The site on this PF09345 domain protein from Leptospira is built largely from strands and loops, with acidic and amide side chains scattered among a few hydrophobic ones. The chemical problem is to cover that surface while compensating its polar groups for the water they lose.

Target sequence: MSLNNQIFSEDQLQLEVVDGDEILIRWLGKSVQRNPSQFIIPTLSDVMKRGSNQHKAVIWDFRELEYMNSSTITPVIKTLEMIKKGNGKVKLIYNKTKKWQDLSFSALRIFETKDGRIQVIGQ

Starting nanobody (VHH): QVQLVESGGGLVQPGGSLRLSCAASGFTFSERFMNWVRQPPGKGLEWVSGIGSSGITTTYADSVEGRFTIIRDNDKKMVYLQMTSLKTEDTAVYYCARSVVINRNGGAKHEGQGTQVTVSS

Backbone model:
């Protein structure tokens, strides 16, 4: 029967979407495609729209992600730009003890909003 | 040509065990996140389990967590699903898959013929 989980899997990357009080996106595996935007942007956009319709924040949890190439940051940034212009809420959670994650994700704090709609959290 | 060939299904009593196999060819197996999905009688496809390309990341549907184990062997290009403590609700055709989109509206695709698992007393 229906699970609250939705699974979006392409190449080496899997995004697992779990409905709860907040909507959780677990980023799993490796993002290594040269042009990952065709997979990532529609998936993130769909989940962000659902979060807005349900008045829920969406958590982007990168802590279990094994690897991310430089091309993957582009769709992440583009989606954050769209959220900043709209009214969605997102919490980006990364593992600050993983050096590559700290380098890649801490720079995204420039997207944080004064009203707290966009948060970038090293854990 | 991409081929995924599932095997190892059968008739088993509740509480029993089975090990499903998926033989892969025609693509770079070691570079794909792999999944098991299943189709119960008269229902749509549902996701069961997934495993990352290196074998480090494994994930499971709530309904099978603790009972099923997904394993891969990149040298042999194989994915396995070790099933234990089987229940009648596990009865389904099981498929392995390279690309999965399962949302609240259904809509997954499978590439192989699948293998039938029937759990019945």
């Amino acid at each position: 029967m229906s699970l609250n989980n939705q699974i979006f899997s392409e190449d080496q990357l899997q995004l697992e979407v779990v409905d709860g009080d907040e909507i959780l996106i677990r980023w799993l595996g490796k993002s290594v495609q040269r042009n990952p935007s065709q997979f990532i942007i529609p998936t993130l956009s769909d989940v962000m729209k659902r979060g807005s319709n349900q008045h829920k924040a969406v958590i982007w949890d990168f802590r279990e992600l094994e690897y991310m190439n430089s091309s993957t940051i582009t769709p992440v940034i583009k989606t954050l730009e769209m959220i900043k212009k709209g009214n969605g809420k997102v919490k980006l959670i990364y593992n600050k003890t993983k050096k590559w994650q700290d380098l890649s994700f801490s720079a995204l704090r420039i997207f944080e909003t004064k009203d707290g709609r966009i948060q970038v959290i090293g854990q | 040509q991409v081929q995924l060939v599932e095997s190892g299904g059968g008739l088993v009593q509740p509480g029993g065990s089975l090990r499903l196999s998926c033989a892969a060819s025609g693509f770079t197996f070691s570079e794909r996140f792999m999944n098991w999905v299943r189709q119960p009688p008269g229902k749509g496809l549902e996701w069961v389990s997934g495993i990352g390309s290196s074998g480090i990341t494994t994930t499971y549907a709530d309904s099978v967590e603790g009972r099923f184990t997904i394993i891969r062997d990149n040298d042999k290009k194989m994915v396995y699903l070790q099933m234990t403590s089987l229940k009648t609700e596990d009865t389904a055709v099981y498929y392995c898959a390279r690309s999965v989109v399962i949302n609240r509206n259904g809509g997954a695709k499978h590439e192989g013929q699948g293998t039938q698992v029937t759990v019945s007393s």

All structures and binding outcomes here are computed, not measured. Residues are numbered sequentially along each chain, not by an antibody scheme. Each step makes one substitution in the best design so far and is judged against it.

## Step 1: V101→R

Binder V101 rests against target F8, a strand residue. The V101→R variant is predicted to bind more tightly than the start and becomes the best design so far. Arginine forms a salt bridge with target E10, hydrogen-bonds to the S9 backbone and reaches F39 on a helix. Its length and charge together probably explain the gain.

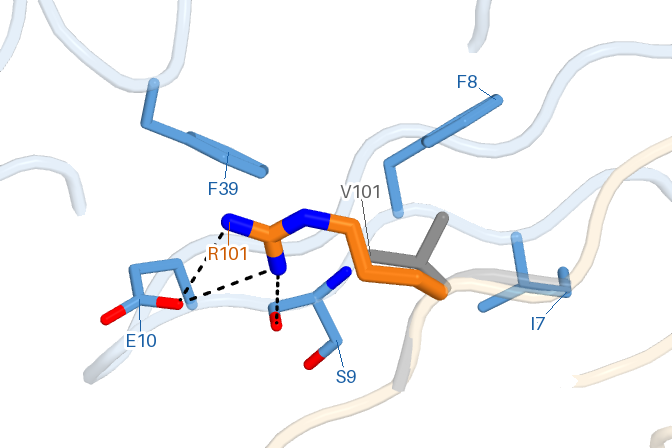
V101→R, with the old side chain gray, the new one orange, and target F8, S9, E10 and F39 blue. Throughout, dashed lines are the polar contacts of just the one model drawn; the text counts only contacts that most of the models share.

## Step 2: V100→N

Binder V100 lies against target I7 and S9 and pairs backbone to backbone with S9. Should the binder carry V100→N, its predicted affinity falls sharply, so valine stays. No reliable pose emerges, but a polar amide plausibly suits the neighbourhood of target I7 poorly.

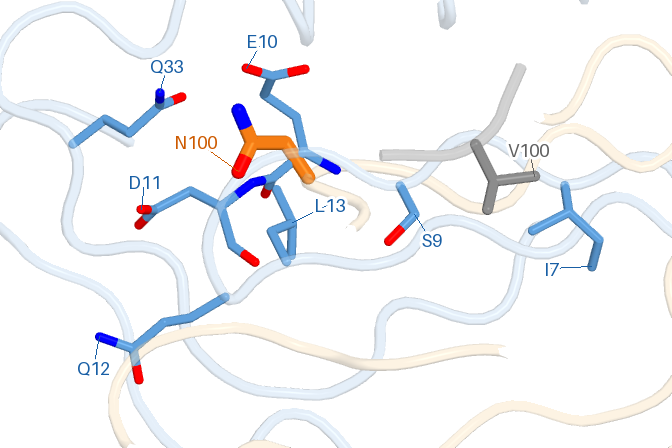
V100→N laid onto the earlier design's pose, near target I7 and S9.

## Step 3: S99→Y

Binder S99 only grazes target S9 and E10. Under S99→Y, modelled affinity moves downward, and serine is kept. Tyrosine presses against target E10, perhaps shielding the carboxylate from water without supplying a hydrogen bond.

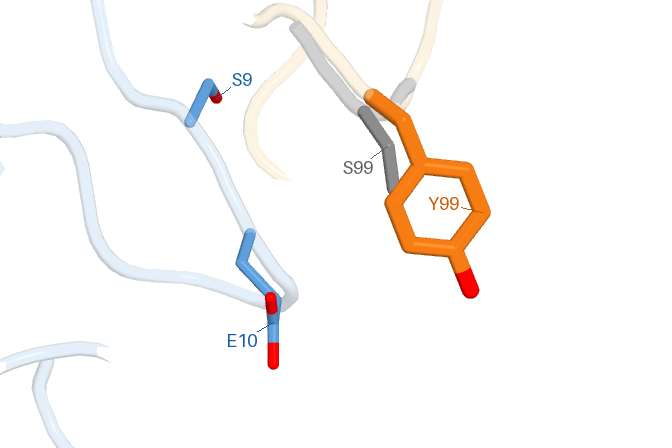
S99→Y beside target S9 and E10.

## Step 4: R104→H

Binder R104 makes a salt bridge with target D19 and touches Q6 and the like-charged R50. The R104→H variant is predicted to bind about as tightly as the best design so far and is not adopted. Histidine hydrogen-bonds to target Q6 and D19; these bonds and reduced repulsion may offset the lost salt bridge.

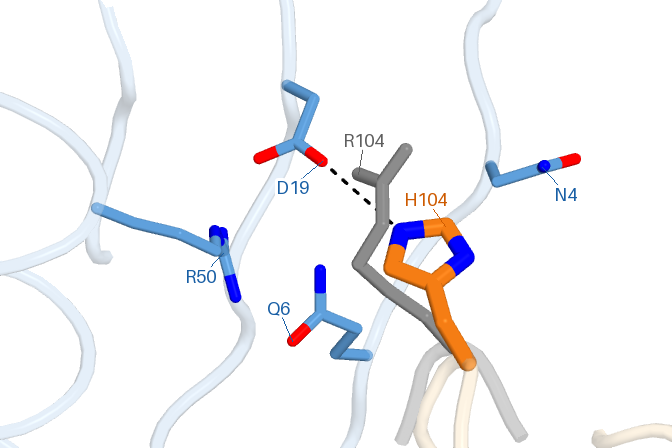
R104→H with target Q6, D19 and R50.

## Step 5: T59→E

Binder T59 hydrogen-bonds to target E16 and contacts L28. Should the binder carry T59→E, its computed affinity drops steeply, so threonine remains. Glutamate gains a salt bridge with target R26 but sits close to E16 and E64, whose repulsion likely outweighs it.

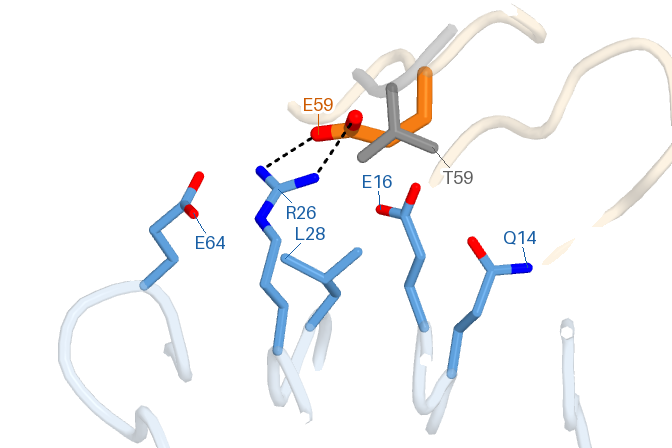
T59→E among target E16, R26, L28 and E64.

## Step 6: I102→V

Binder I102 shares a backbone hydrogen bond with target I7. Under I102→V, predicted affinity declines, and the substitution is dropped. The backbone bond survives, while binder R104 loses contact with target R50. These contacts do not clearly explain the decline.

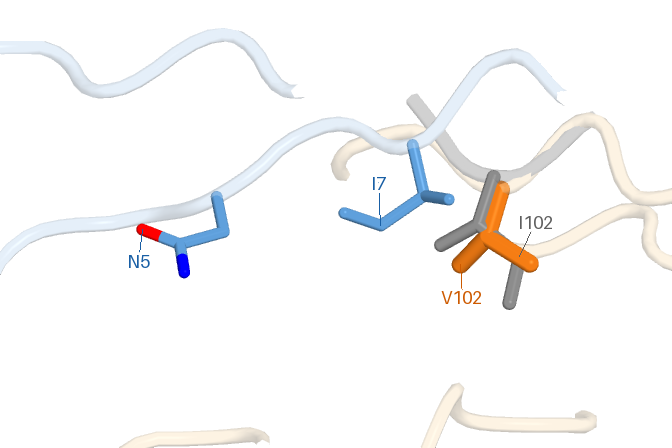
I102→V near target N5 and I7.

## Step 7: I102→F

The same binder isoleucine, backbone-paired with target I7, now becomes aromatic. The I102→F variant is modelled to bind less tightly, so isoleucine stays. Phenylalanine keeps the bond and adds packing against target I7, but binder R104 loses contact with target Q6. With both smaller and larger replacements faring worse, isoleucine's shape may help position the loop.

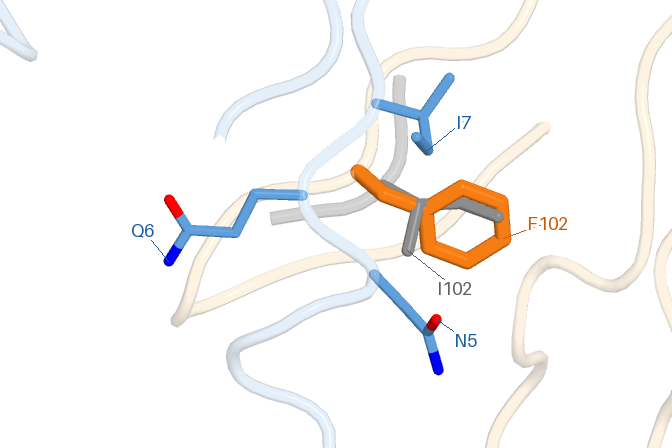
I102→F near target N5, Q6 and I7.

## Step 8: E31→K

Binder E31 brushes target loop residues D11 and Q12. Should the binder carry E31→K, its expected affinity holds roughly steady, and glutamate is retained. Lysine lies against target Q12 without forming a salt bridge, suggesting that charge matters little here.

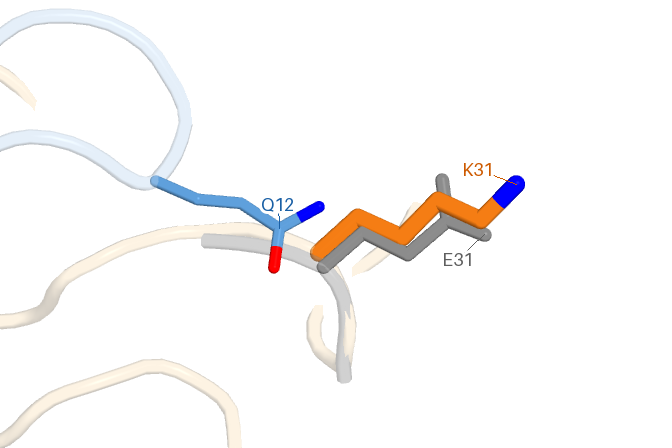
E31→K beside target Q12.

## Step 9: R101→N

Binder R101 engages target E10, F39 and the S9 backbone. Under R101→N, computed affinity moves downward, so arginine stays. Asparagine gives up those contacts for packing against target F8, probably because it lacks both reach and charge.

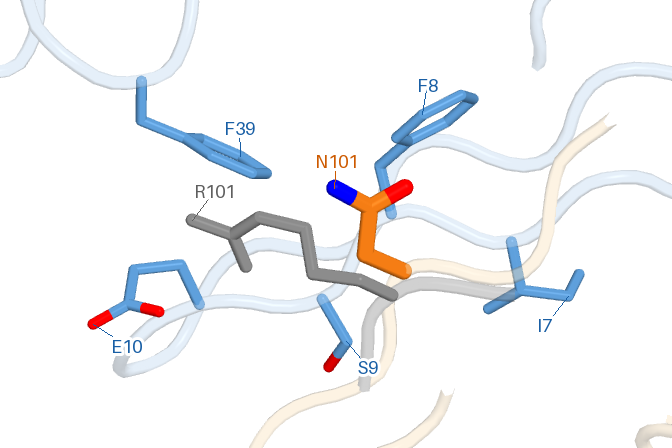
R101→N with target F8, S9, E10 and F39.

## Step 10: G52→S

Binder G52 has no consistent contact with the target. The G52→S variant is predicted to bind more tightly and is carried forward alongside R101. Serine hydrogen-bonds to target loop residue E66, already a partner of binder S54 and T57. A carboxylate can accept several hydrogen bonds, so another small donor likely satisfies it more fully.

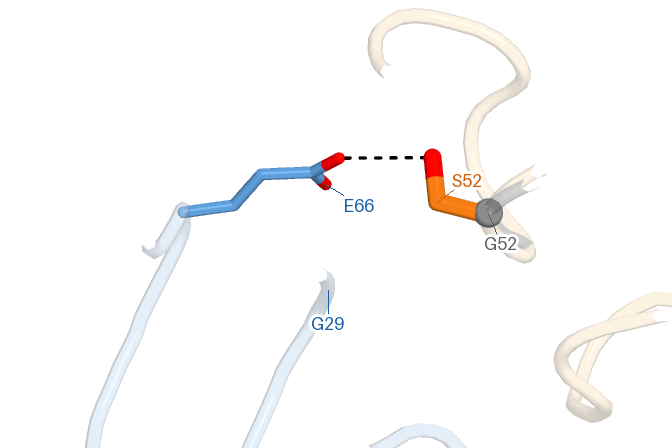
G52→S near target G29 and E66.

## Step 11: N35→K

Binder N35 hydrogen-bonds to target Q14, on a strand. Should the binder carry N35→K, its modelled affinity falls a long way, and asparagine is kept. The variant cannot be placed with confidence; a long, charged side chain may not fit where the short amide does.

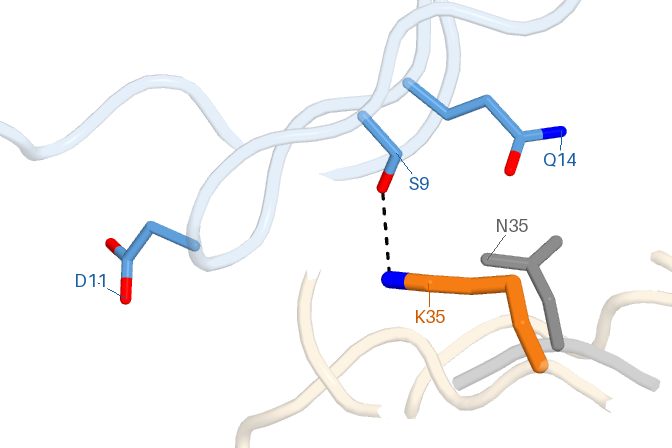
N35→K with target S9, D11 and Q14.

## Step 12: R101→L

Binder R101 pairs with target E10 and leans on F39. Under R101→L, predicted affinity moves sharply downward, so arginine again stays. Leucine contacts target F8 instead, and binder R104 loses its hold on target Q6 and D19. Valine, asparagine and leucine all settle on target F8, which appears a poor substitute for the salt bridge and the reach to the helix.

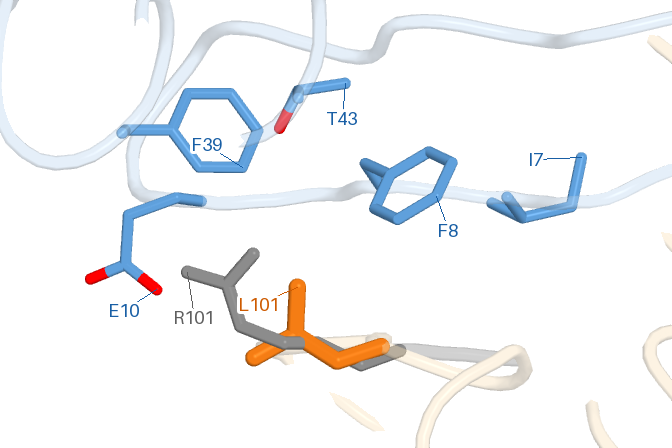
R101→L with target F8, E10 and F39.

## Step 13: F33→W

Binder F33 nestles against target Q12, Q14, L28 and G29, with a backbone hydrogen bond to D11. The F33→W variant is computed to bind far less tightly and is set aside. Tryptophan keeps those contacts, and binder T59 and S99 gain hydrogen bonds. However, binder S52 and S54 lose theirs to target E66, and binder W47 leaves target E16. The larger ring may shift the binder on the site.

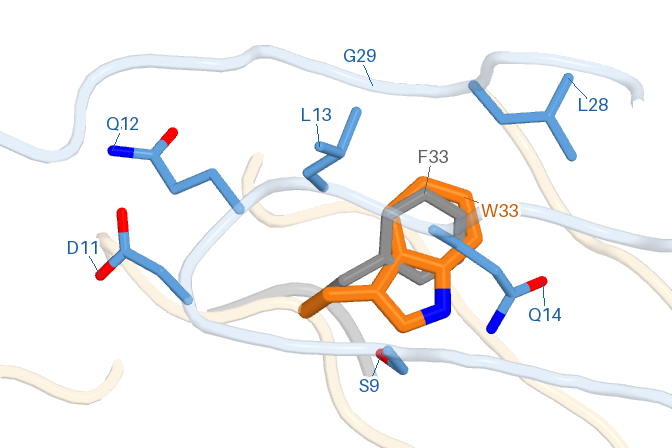
F33→W among target D11, Q12, Q14, L28 and G29.

## Step 14: R32→N

Binder R32 rests on target D11 without a salt bridge. Should the binder carry R32→N, its predicted affinity stays about level, and the substitution is not kept. Asparagine only skims target D11 and Q12, implying that arginine's contact contributes little.

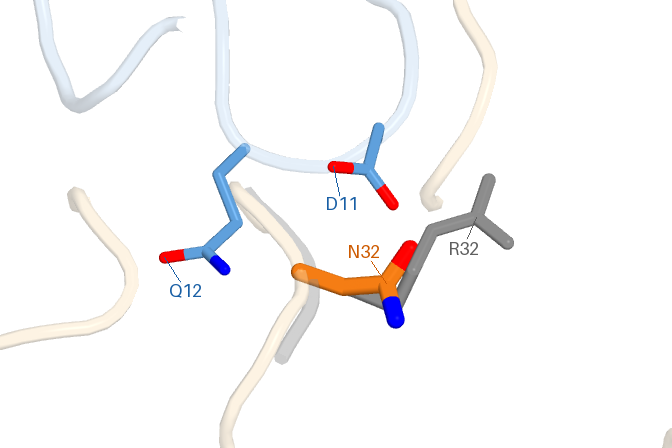
R32→N beside target D11 and Q12.

## Step 15: R32→K

Binder R32, still resting on target D11, now becomes lysine. Under R32→K, modelled affinity moves upward, and K32 joins the best design so far. Lysine keeps the packing and adds a salt bridge with target D11. Because the charge is unchanged, better placement of it is the likely benefit.

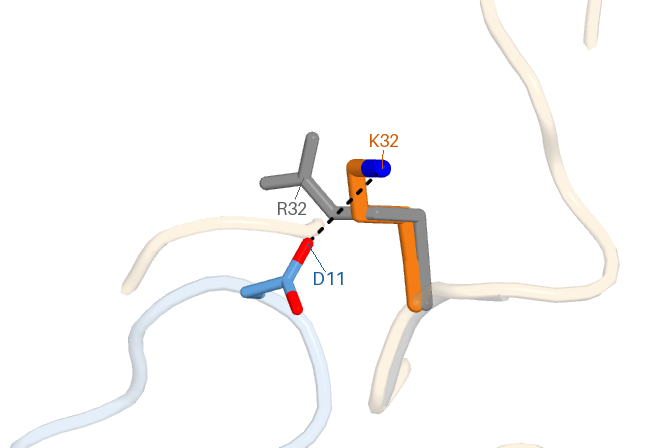
R32→K beside target D11.

## Step 16: N35→Y

Binder N35, the hydrogen-bond partner of target Q14, gives way to an aromatic residue. The N35→Y variant is predicted to bind far less tightly, so asparagine remains. As with lysine, there is no dependable pose to interpret, though both results suggest limited room.

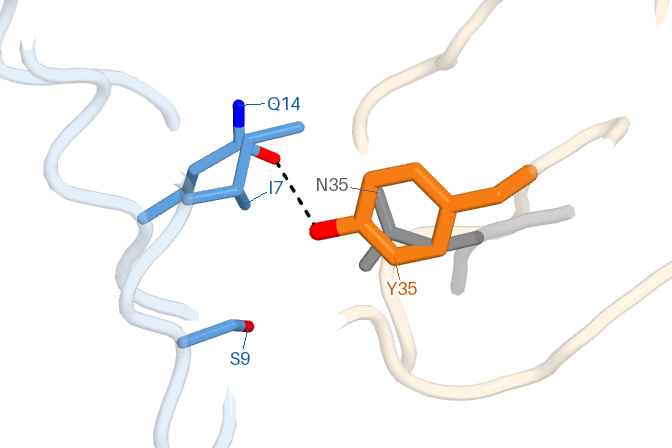
N35→Y with target I7, S9 and Q14.

## Step 17: T57→Y

Binder T57 touches target L28 and hydrogen-bonds to E66. Should the binder carry T57→Y, its computed affinity falls steeply, and threonine is kept. Tyrosine still touches target L28 but bonds to E64 instead. Although binder N35 and S99 gain hydrogen bonds, binder S52 and S54 release target E66, and binder W47 leaves target E16. The same losses accompany F33→W, suggesting that added bulk disrupts a network the new bonds cannot replace.

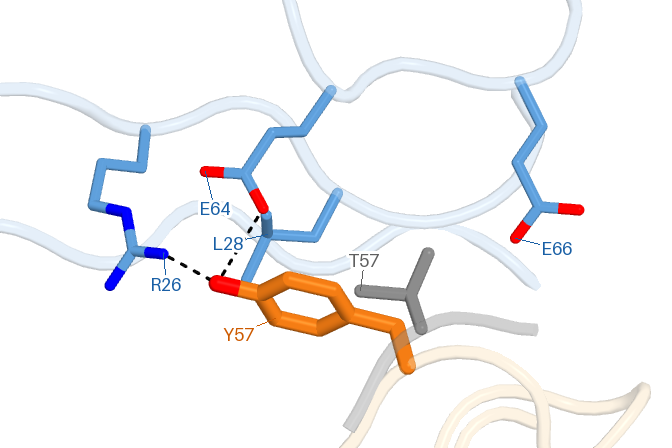
T57→Y among target R26, L28, E64 and E66.

## What the predictions favor

The best design overall carries V101→R, G52→S and R32→K and is predicted to bind far more tightly than the start, with a confidently modelled interface.

Final sequence: QVQLVESGGGLVQPGGSLRLSCAASGFTFSEKFMNWVRQPPGKGLEWVSGISSSGITTTYADSVEGRFTIIRDNDKKMVYLQMTSLKTEDTAVYYCARSVRINRNGGAKHEGQGTQVTVSS

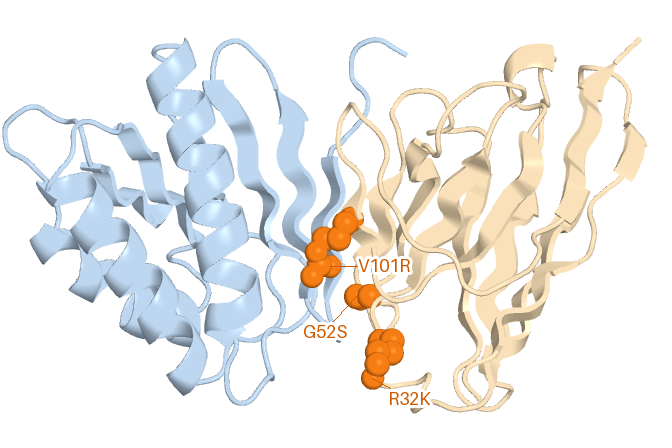
The final complex, with the target pale blue, the binder pale orange and the side chains that differ from the start as orange spheres.

The predictions favor positive charges placed to pair with target acids: binder arginine at 101 for target E10, and lysine at 32 for target D11. Around target E66, they favor small hydroxyl side chains at binder positions 52, 54 and 57. Binder V100 and I102 supply branched hydrophobic residues that pair with the target strand through the backbone, while binder F33 covers the patch around target L28 and binder N35 offers a short amide to target Q14. Binder positions 31 and 104 tolerate the replacements tried.

On the binder, the predictions argue against larger side chains at 33, 35, 57 and 99, an acid at 59, an amide at 100, shorter neutral residues at 101 and resizing at 102. New contacts appear most useful when they leave the existing hydrogen-bond network in place.